# Reshaping a minibinder against BolA-like protein 1

Our target was BolA-like protein 1 from the leotiomyceta fungi. Its binding site combined an exposed strand with neighbouring helices and loops, and the 73-residue minibinder was modelled with its fourth strand paired against that target strand.

Target sequence: MASTSNTPVENTIREKITAALAPSTLVIRNDSHLHAHHEPMRGSASKETHFHVTITSALFQSKMQPARHRMVYSLLKEEMSREDGIHALQLKTRTPEEEVREKERRAAQAQA

Starting binder: RPPRYRTIEFEAEDEDGNPYDVTLFYEDGILVAFFIFSRRLGESFFIRMRGRYRSGREFYRRFFLRLVREFFQ

The predicted pose of the binder on its target:
């Protein structure tokens, strides 16, 4: 088990999102250190409390953004309900087409 | 299993009139989390309350405006 990560919450996020949404891109960033002093988190000992998650999935096609985000939050309800679980989750959701358009926009800006 | 979460959705604006979608999450009648989606940016934040806040429009508004300024400005 020497290669097992010490990030159980992040691993659970990855597992649940992968199983439910089959993402073509999944970026999970632990931002807990940036928000440790945030008022709602005062007194927490957890090191996995703030995540920024970017998800690209074809299953988001034809869904409006609130519905996409509700799907993700529903999948992670347990982790967000736990005493020492996810305190804040930042989401960005994209279809593959939206992701390509974003990458093209960013590449054009970087060349300028 | 009966649902332990109830959600209330509404629109809000920051001080500049930018539109957001807000969802309040209740567990057993107590506000446990809220979520803010920026229509301008296409991003959202979900933040869990640790039971320190009850439903109260004044508390939500101050916290809401602070988060909007920090993450969506």

All structures and binding outcomes here were computational estimates, and none was measured. Each mutant was built on, and compared with, the best design so far, which we'll call the baseline. Substituted residues always belonged to the binder, and their contact partners to the target.

## 1. Ser44 to Ala

Ser44, on the fourth strand, hydrogen-bonded to target His69 and Tyr73. With Ala in place, the target was predicted to be engaged about as well as by the baseline, which we kept. Ala lost those bonds but retained His69 packing and backbone pairing with Leu91, suggesting that the hydroxyl was dispensable.

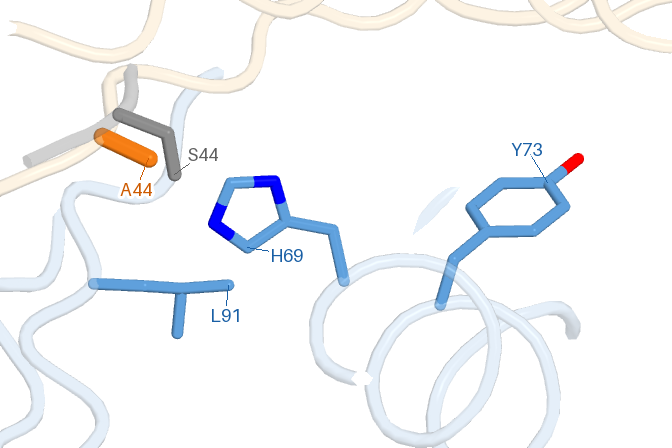
Ser44 to Ala near His69, Tyr73 and Leu91, with the old side chain gray, the new orange and the target's residues blue. These views use one predicted model apiece and draw its polar contacts as dashes; the text counts only contacts that most of the models share.

## 2. Phe46 to Met, Tyr53 to Val, Phe71 to Tyr

Fourth-strand Phe46 lay against target Tyr73 and Met80, helical Phe71 touched His35, and loop residue Tyr53 had no steady partner. These substitutions presumably made the binder superior in modelled binding, and it became the baseline. Met46 kept its predecessor's contacts, while Val53 and Tyr71 made no lasting ones, leaving the gain unexplained.

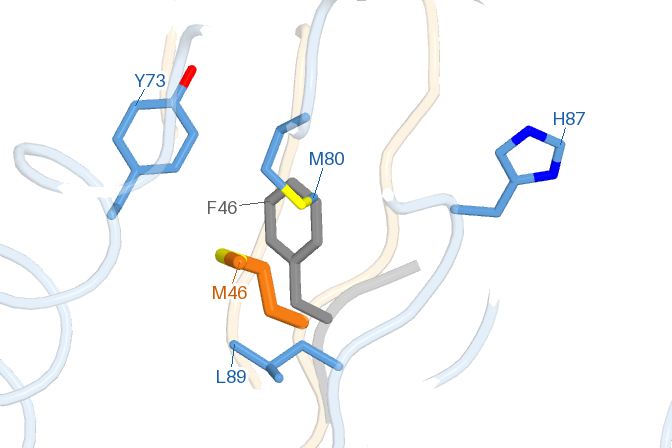
Phe46 to Met beside target Tyr73, Met80 and Leu89.

## 3. Phe37 to Asn

Phe37, on the third strand, rested against target Gln65 and His69. The prediction classed this mutant as affinity-reducing. Asn reached both residues, but a small polar amide probably covered them less effectively than a ring.

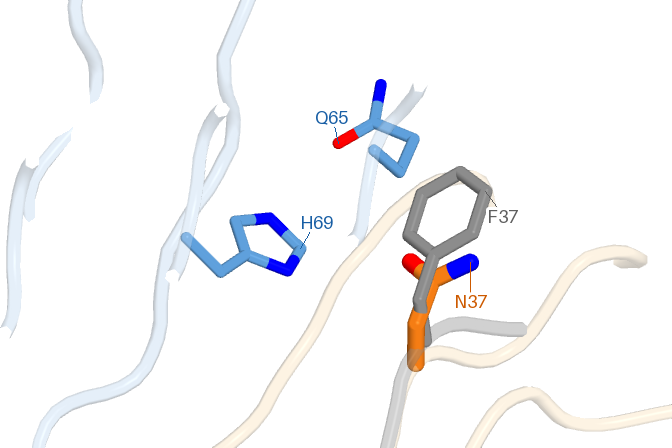
Phe37 to Asn beside target Gln65 and His69.

## 4. Phe35 to Asn, Phe37 to His, Ser44 to His

All three original residues touched target His69. In this mutant, predicted binding was greatly diminished, and no reliable pose emerged. Lost hydrophobic packing or crowding at position 44 could have contributed, but the effects were inseparable.

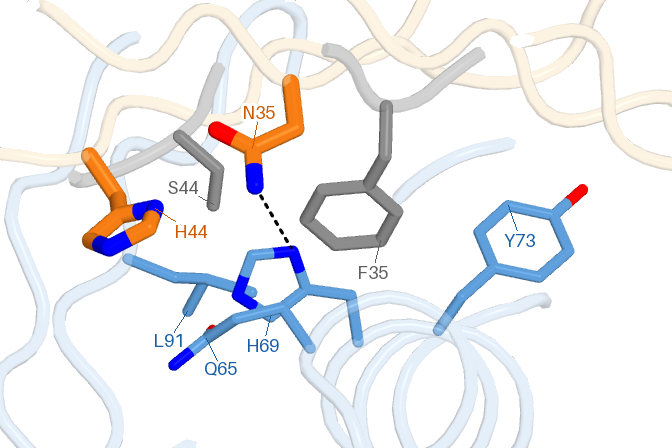
Ser44 to His and Phe35 to Asn, with target Gln65, His69 and Tyr73.

## 5. Phe37 to Ser

Back, then, to the ring against target Gln65 and His69. With Ser in place, the target was predicted to be engaged less well than by the baseline. Ser only grazed those residues, and binder Arg48 lost its bond to the Met80 backbone. As with Asn, the likely problem was too little nonpolar surface.

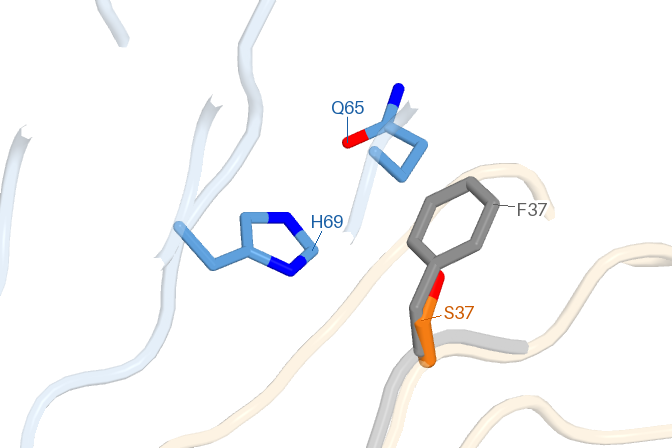
Phe37 to Ser beside target Gln65 and His69.

## 6. Glu43 to Asp, Ser44 to Arg, Arg48 to His

Along the fourth strand, Glu43 hydrogen-bonded to target Gln90, Ser44 to His69, and Arg48 to the backbone of Met80, Arg82 and Glu83. Together, the substitutions made the binder far inferior in expected binding. It could not be placed with confidence, so crowding by Arg44 and the shorter reach of His48 remained conjectures.

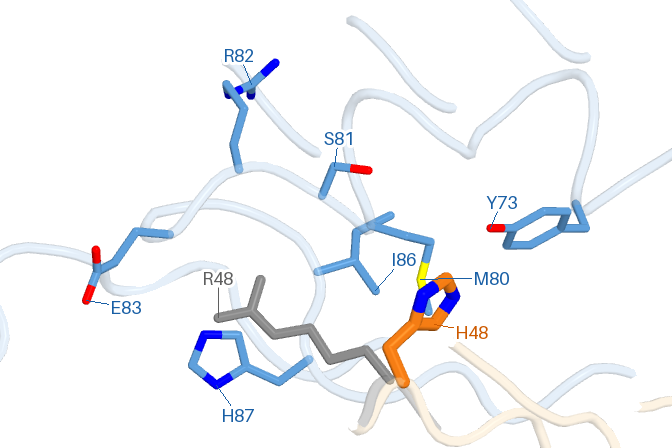
Arg48 to His, laid onto the earlier pose, near target Met80, Arg82, Glu83 and His87.

## 7. Phe45 to Val

Phe45 sat within the pairing strand, against target Gln90. This mutant was computed to be strongly affinity-enhancing and became the baseline. Val still touched Gln90, although binder Glu43 lost its bond there. Binder Phe37 now reached Pro66, while binder Ser44 and Glu70 gained hydrogen bonds to Tyr73 and His35, respectively. Beta-branched Val favors strands and may have seated the whole interface better.

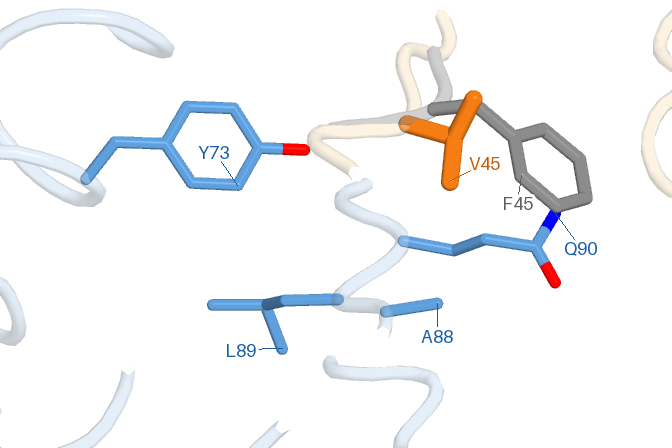
Phe45 to Val beside target Ala88, Leu89 and Gln90.

## 8. Phe37 to Glu, Arg48 to Trp, Glu70 to His

Phe37 covered target Gln65, Pro66 and His69, Arg48 bonded to the backbone around Arg82, and helical Glu70 bonded to His35 and His38. Predicted binding was sharply diminished. Glu37 lost Pro66, His70 lost His38, and Trp48 traded those backbone bonds for packing against Tyr73, Met80, Ile86 and His87. The new packing apparently could not offset the combined losses.

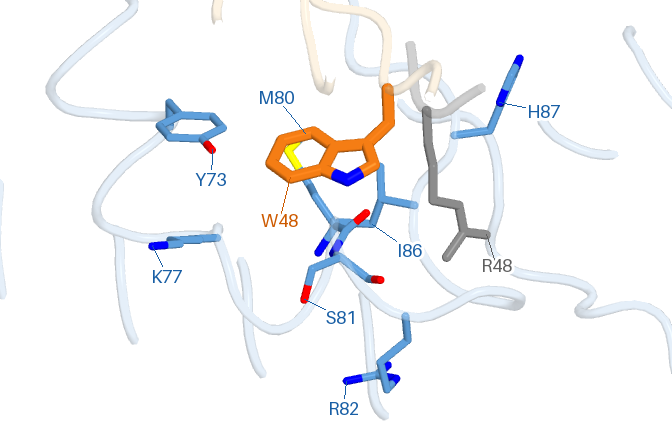
Arg48 to Trp among target Tyr73, Met80, Ile86 and His87.

## 9. Glu43 to Leu

Glu43 lay against target Lys92. With Leu in place, modelled engagement was about equal to that of the baseline, which stood. Leu touched His52 instead, and the backbone of binder Leu41 bonded to Lys92. A negative charge seemed unnecessary here.

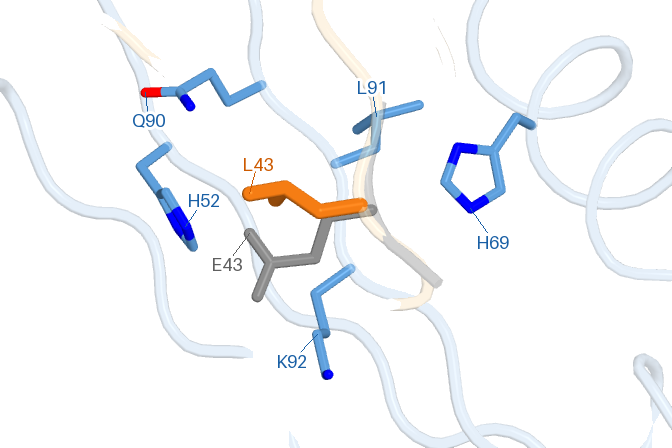
Glu43 to Leu near target His52 and Lys92.

## 10. Phe35 to Ala, Ser44 to Met, Tyr71 to Phe

Phe35 and Ser44 both contacted target His69 and Tyr73, while Tyr71 by now lay against His35, His50, Ala88 and Gln90. This combination presumably left the binder far inferior in predicted binding. Ala35 had no stable contact, Met44 lacked serine's side-chain bonds, and Phe71 kept only His35 and Gln90. Redistributing bulk around target His69 may have spoiled the fit, though no substitution was isolated.

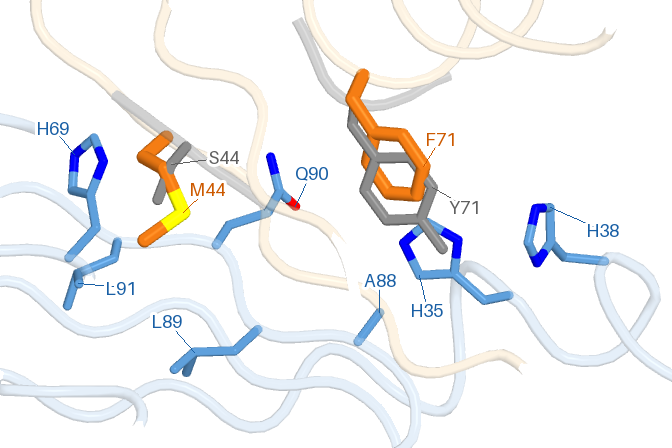
Ser44 to Met and Tyr71 to Phe, with target His35, His69, Gln90 and Leu91.

## 11. Thr23 to Trp

Thr23, on the second strand, had no regular contact with the target. The computed classification was affinity-reducing. Trp reached Pro66 and Arg70, so the contacts alone did not explain the decline; perhaps its bulk fitted awkwardly.

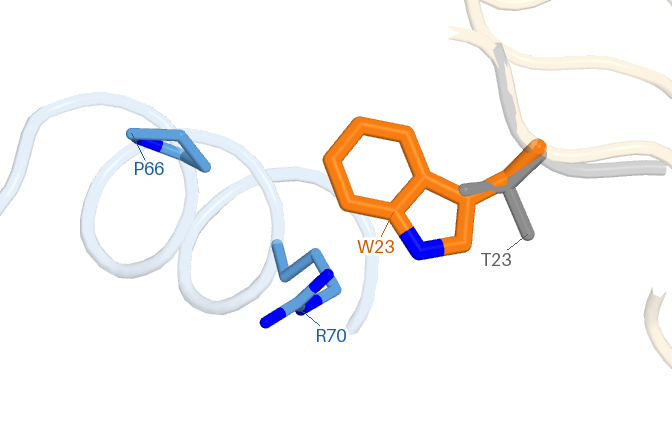
Thr23 to Trp beside target Pro66 and Arg70.

## 12. Phe35 to Ile

Third-strand Phe35 leaned on target His69 and Tyr73. Predicted binding was enhanced, and this mutant became the baseline. Notice that Ile touched only Tyr73. A compact, strand-favoring hydrophobic residue may simply have fitted better beside the target helix.

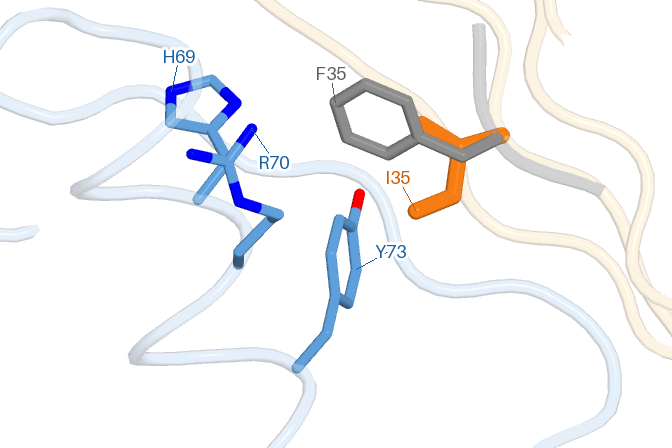
Phe35 to Ile near target His69, Arg70 and Tyr73.

## 13. Tyr71 to Phe

Tyr71 nestled among target His35, His50, Ala88 and Gln90. With Phe in place, the target was expected to be engaged about equally well, and Tyr stayed. Phe kept all these contacts, suggesting that the ring mattered more than the hydroxyl.

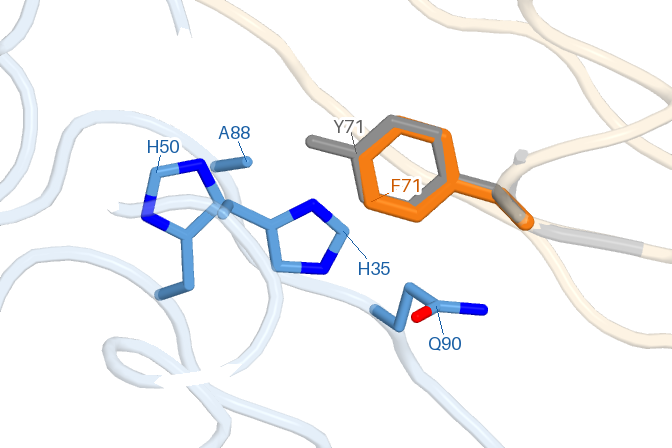
Tyr71 to Phe among target His35, His50, Ala88 and Gln90.

## 14. Met46 to Val

Met46 lay against target Tyr73 and Met80. In predicted binding, Val made the binder inferior to the baseline. It kept both partners and added Leu91, but binder Ile35 lost its Tyr73 packing, and binder positions 44 and 46 lost their hydrogen bonds to that residue. The short, branched side chain probably disturbed the seating around Tyr73.

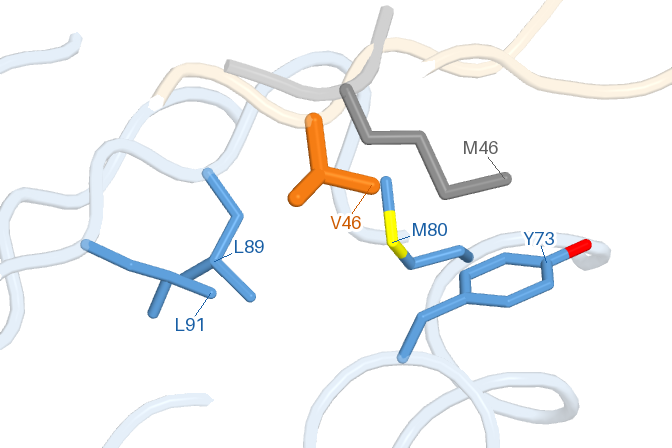
Met46 to Val beside target Tyr73, Met80 and Leu91.

## 15. Gly42 to Ser

Gly42, early in the fourth strand, just brushed target Gln65 and His69. The mutant was predicted to be affinity-neutral and was not carried forward. Ser settled against Gln65, where there was apparently room for a small side chain but little reward.

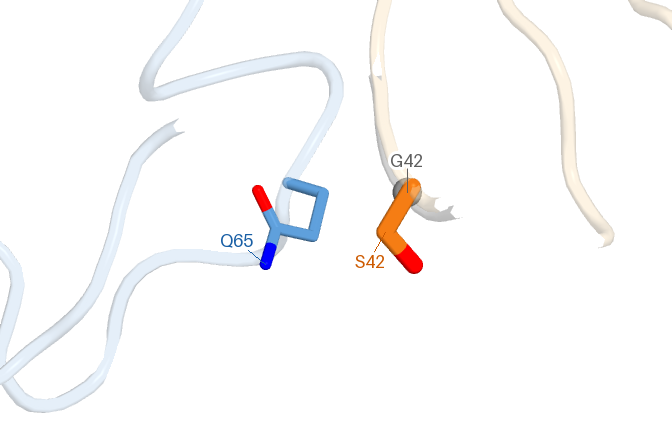
Gly42 to Ser beside target Gln65.

## 16. Met46 to Trp

Met46, remember, touched target Tyr73 and Met80. With Trp, predicted binding was preserved, and Met stayed. The larger side chain also reached Ile86, His87 and Ala88, but losses elsewhere, including the bond from binder Glu70 to His38, may have cancelled any benefit.

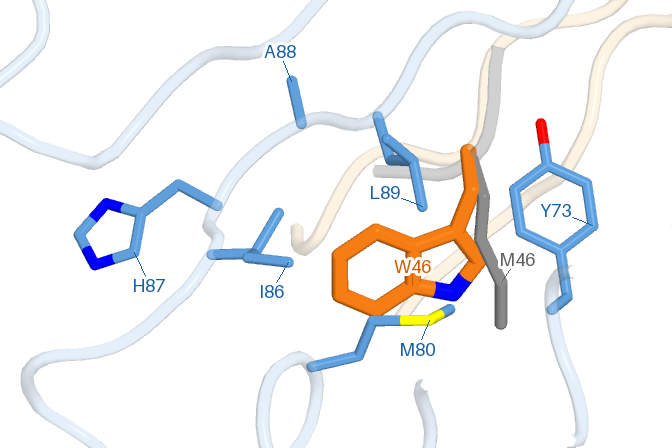
Met46 to Trp among target Tyr73, Met80, Ile86, His87 and Ala88.

## 17. Phe34 to Val, Gly51 to Glu, Tyr71 to Phe

Third-strand Phe34 and loop residue Gly51 had no steady partners, while Tyr71 touched target His35, His50, Ala88 and Gln90. With all three substitutions, modelled engagement roughly matched the baseline, which we retained. Phe71 preserved the ring's contacts, and the others stayed off the interface, probably explaining their tolerance.

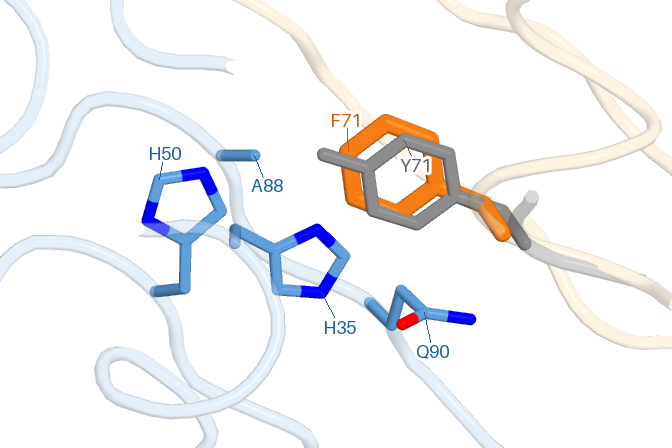
Tyr71 to Phe with target His35, His50, Ala88 and Gln90.

## 18. Ser38 to Gly, Met46 to Trp, Ile47 to Glu

Third-strand Ser38 had no lasting contact, Met46 touched target Tyr73 and Met80, and Ile47 rested on His87 and Ala88. These substitutions made the binder far inferior in computed binding. The pose changed, and none of the new residues held a steady contact. Since Trp46 alone was tolerated, suspicion fell on a flexible Gly38, a charged Glu47, or the combination.

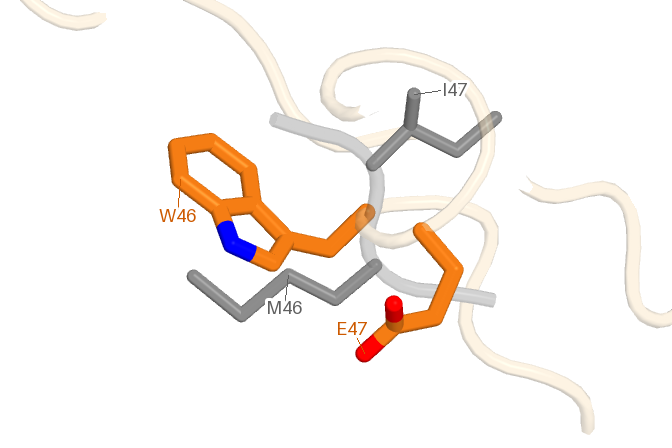
Met46 to Trp and Ile47 to Glu, with the old binder laid onto the new pose.

## What the predictions favored

The best design was mutant 12, predicted to bind far better than the start. It carried Phe35 to Ile, Phe45 to Val, Phe46 to Met, Tyr53 to Val and Phe71 to Tyr.

Final binder: RPPRYRTIEFEAEDEDGNPYDVTLFYEDGILVAFIIFSRRLGESVMIRMRGRVRSGREFYRRFFLRLVREYFQ

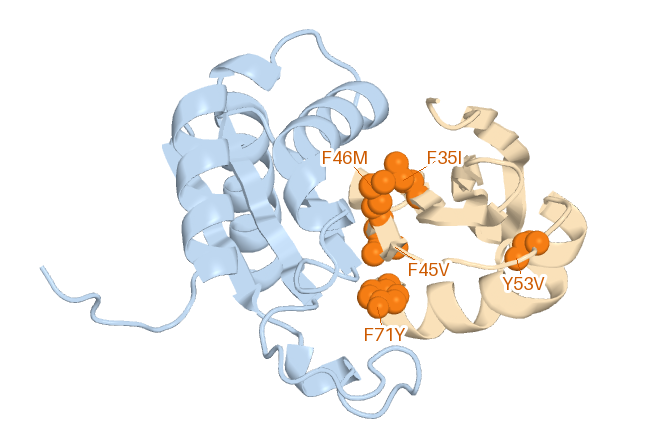
The final complex, with the target pale blue, the binder pale orange and side chains differing from the start as orange spheres.

So what did this target want? The predictions favored a strand pairing through binder positions 44, 46 and 48 with target Leu91, Leu89 and His87. Along that binder strand, they favored small Ser or Ala at 44, Val over Phe at 45, and a long or large hydrophobic residue at 46. Binder Ile47 and Arg48 supplied packing and hydrogen bonds, respectively, though neither was changed alone.

Facing the target helix, the preferred binder residues were Ile at 35 and Phe at 37. Either Tyr or Phe served at 71, and positions 42 and 43 showed some freedom. The predictions argued against small polar residues at 37, Val at 46 and Trp at 23. Less certainly, since the evidence came from combined substitutions, they also disfavored bulk at 44, Ala or Asn at 35, a negative charge at 47 and the loss of Arg48.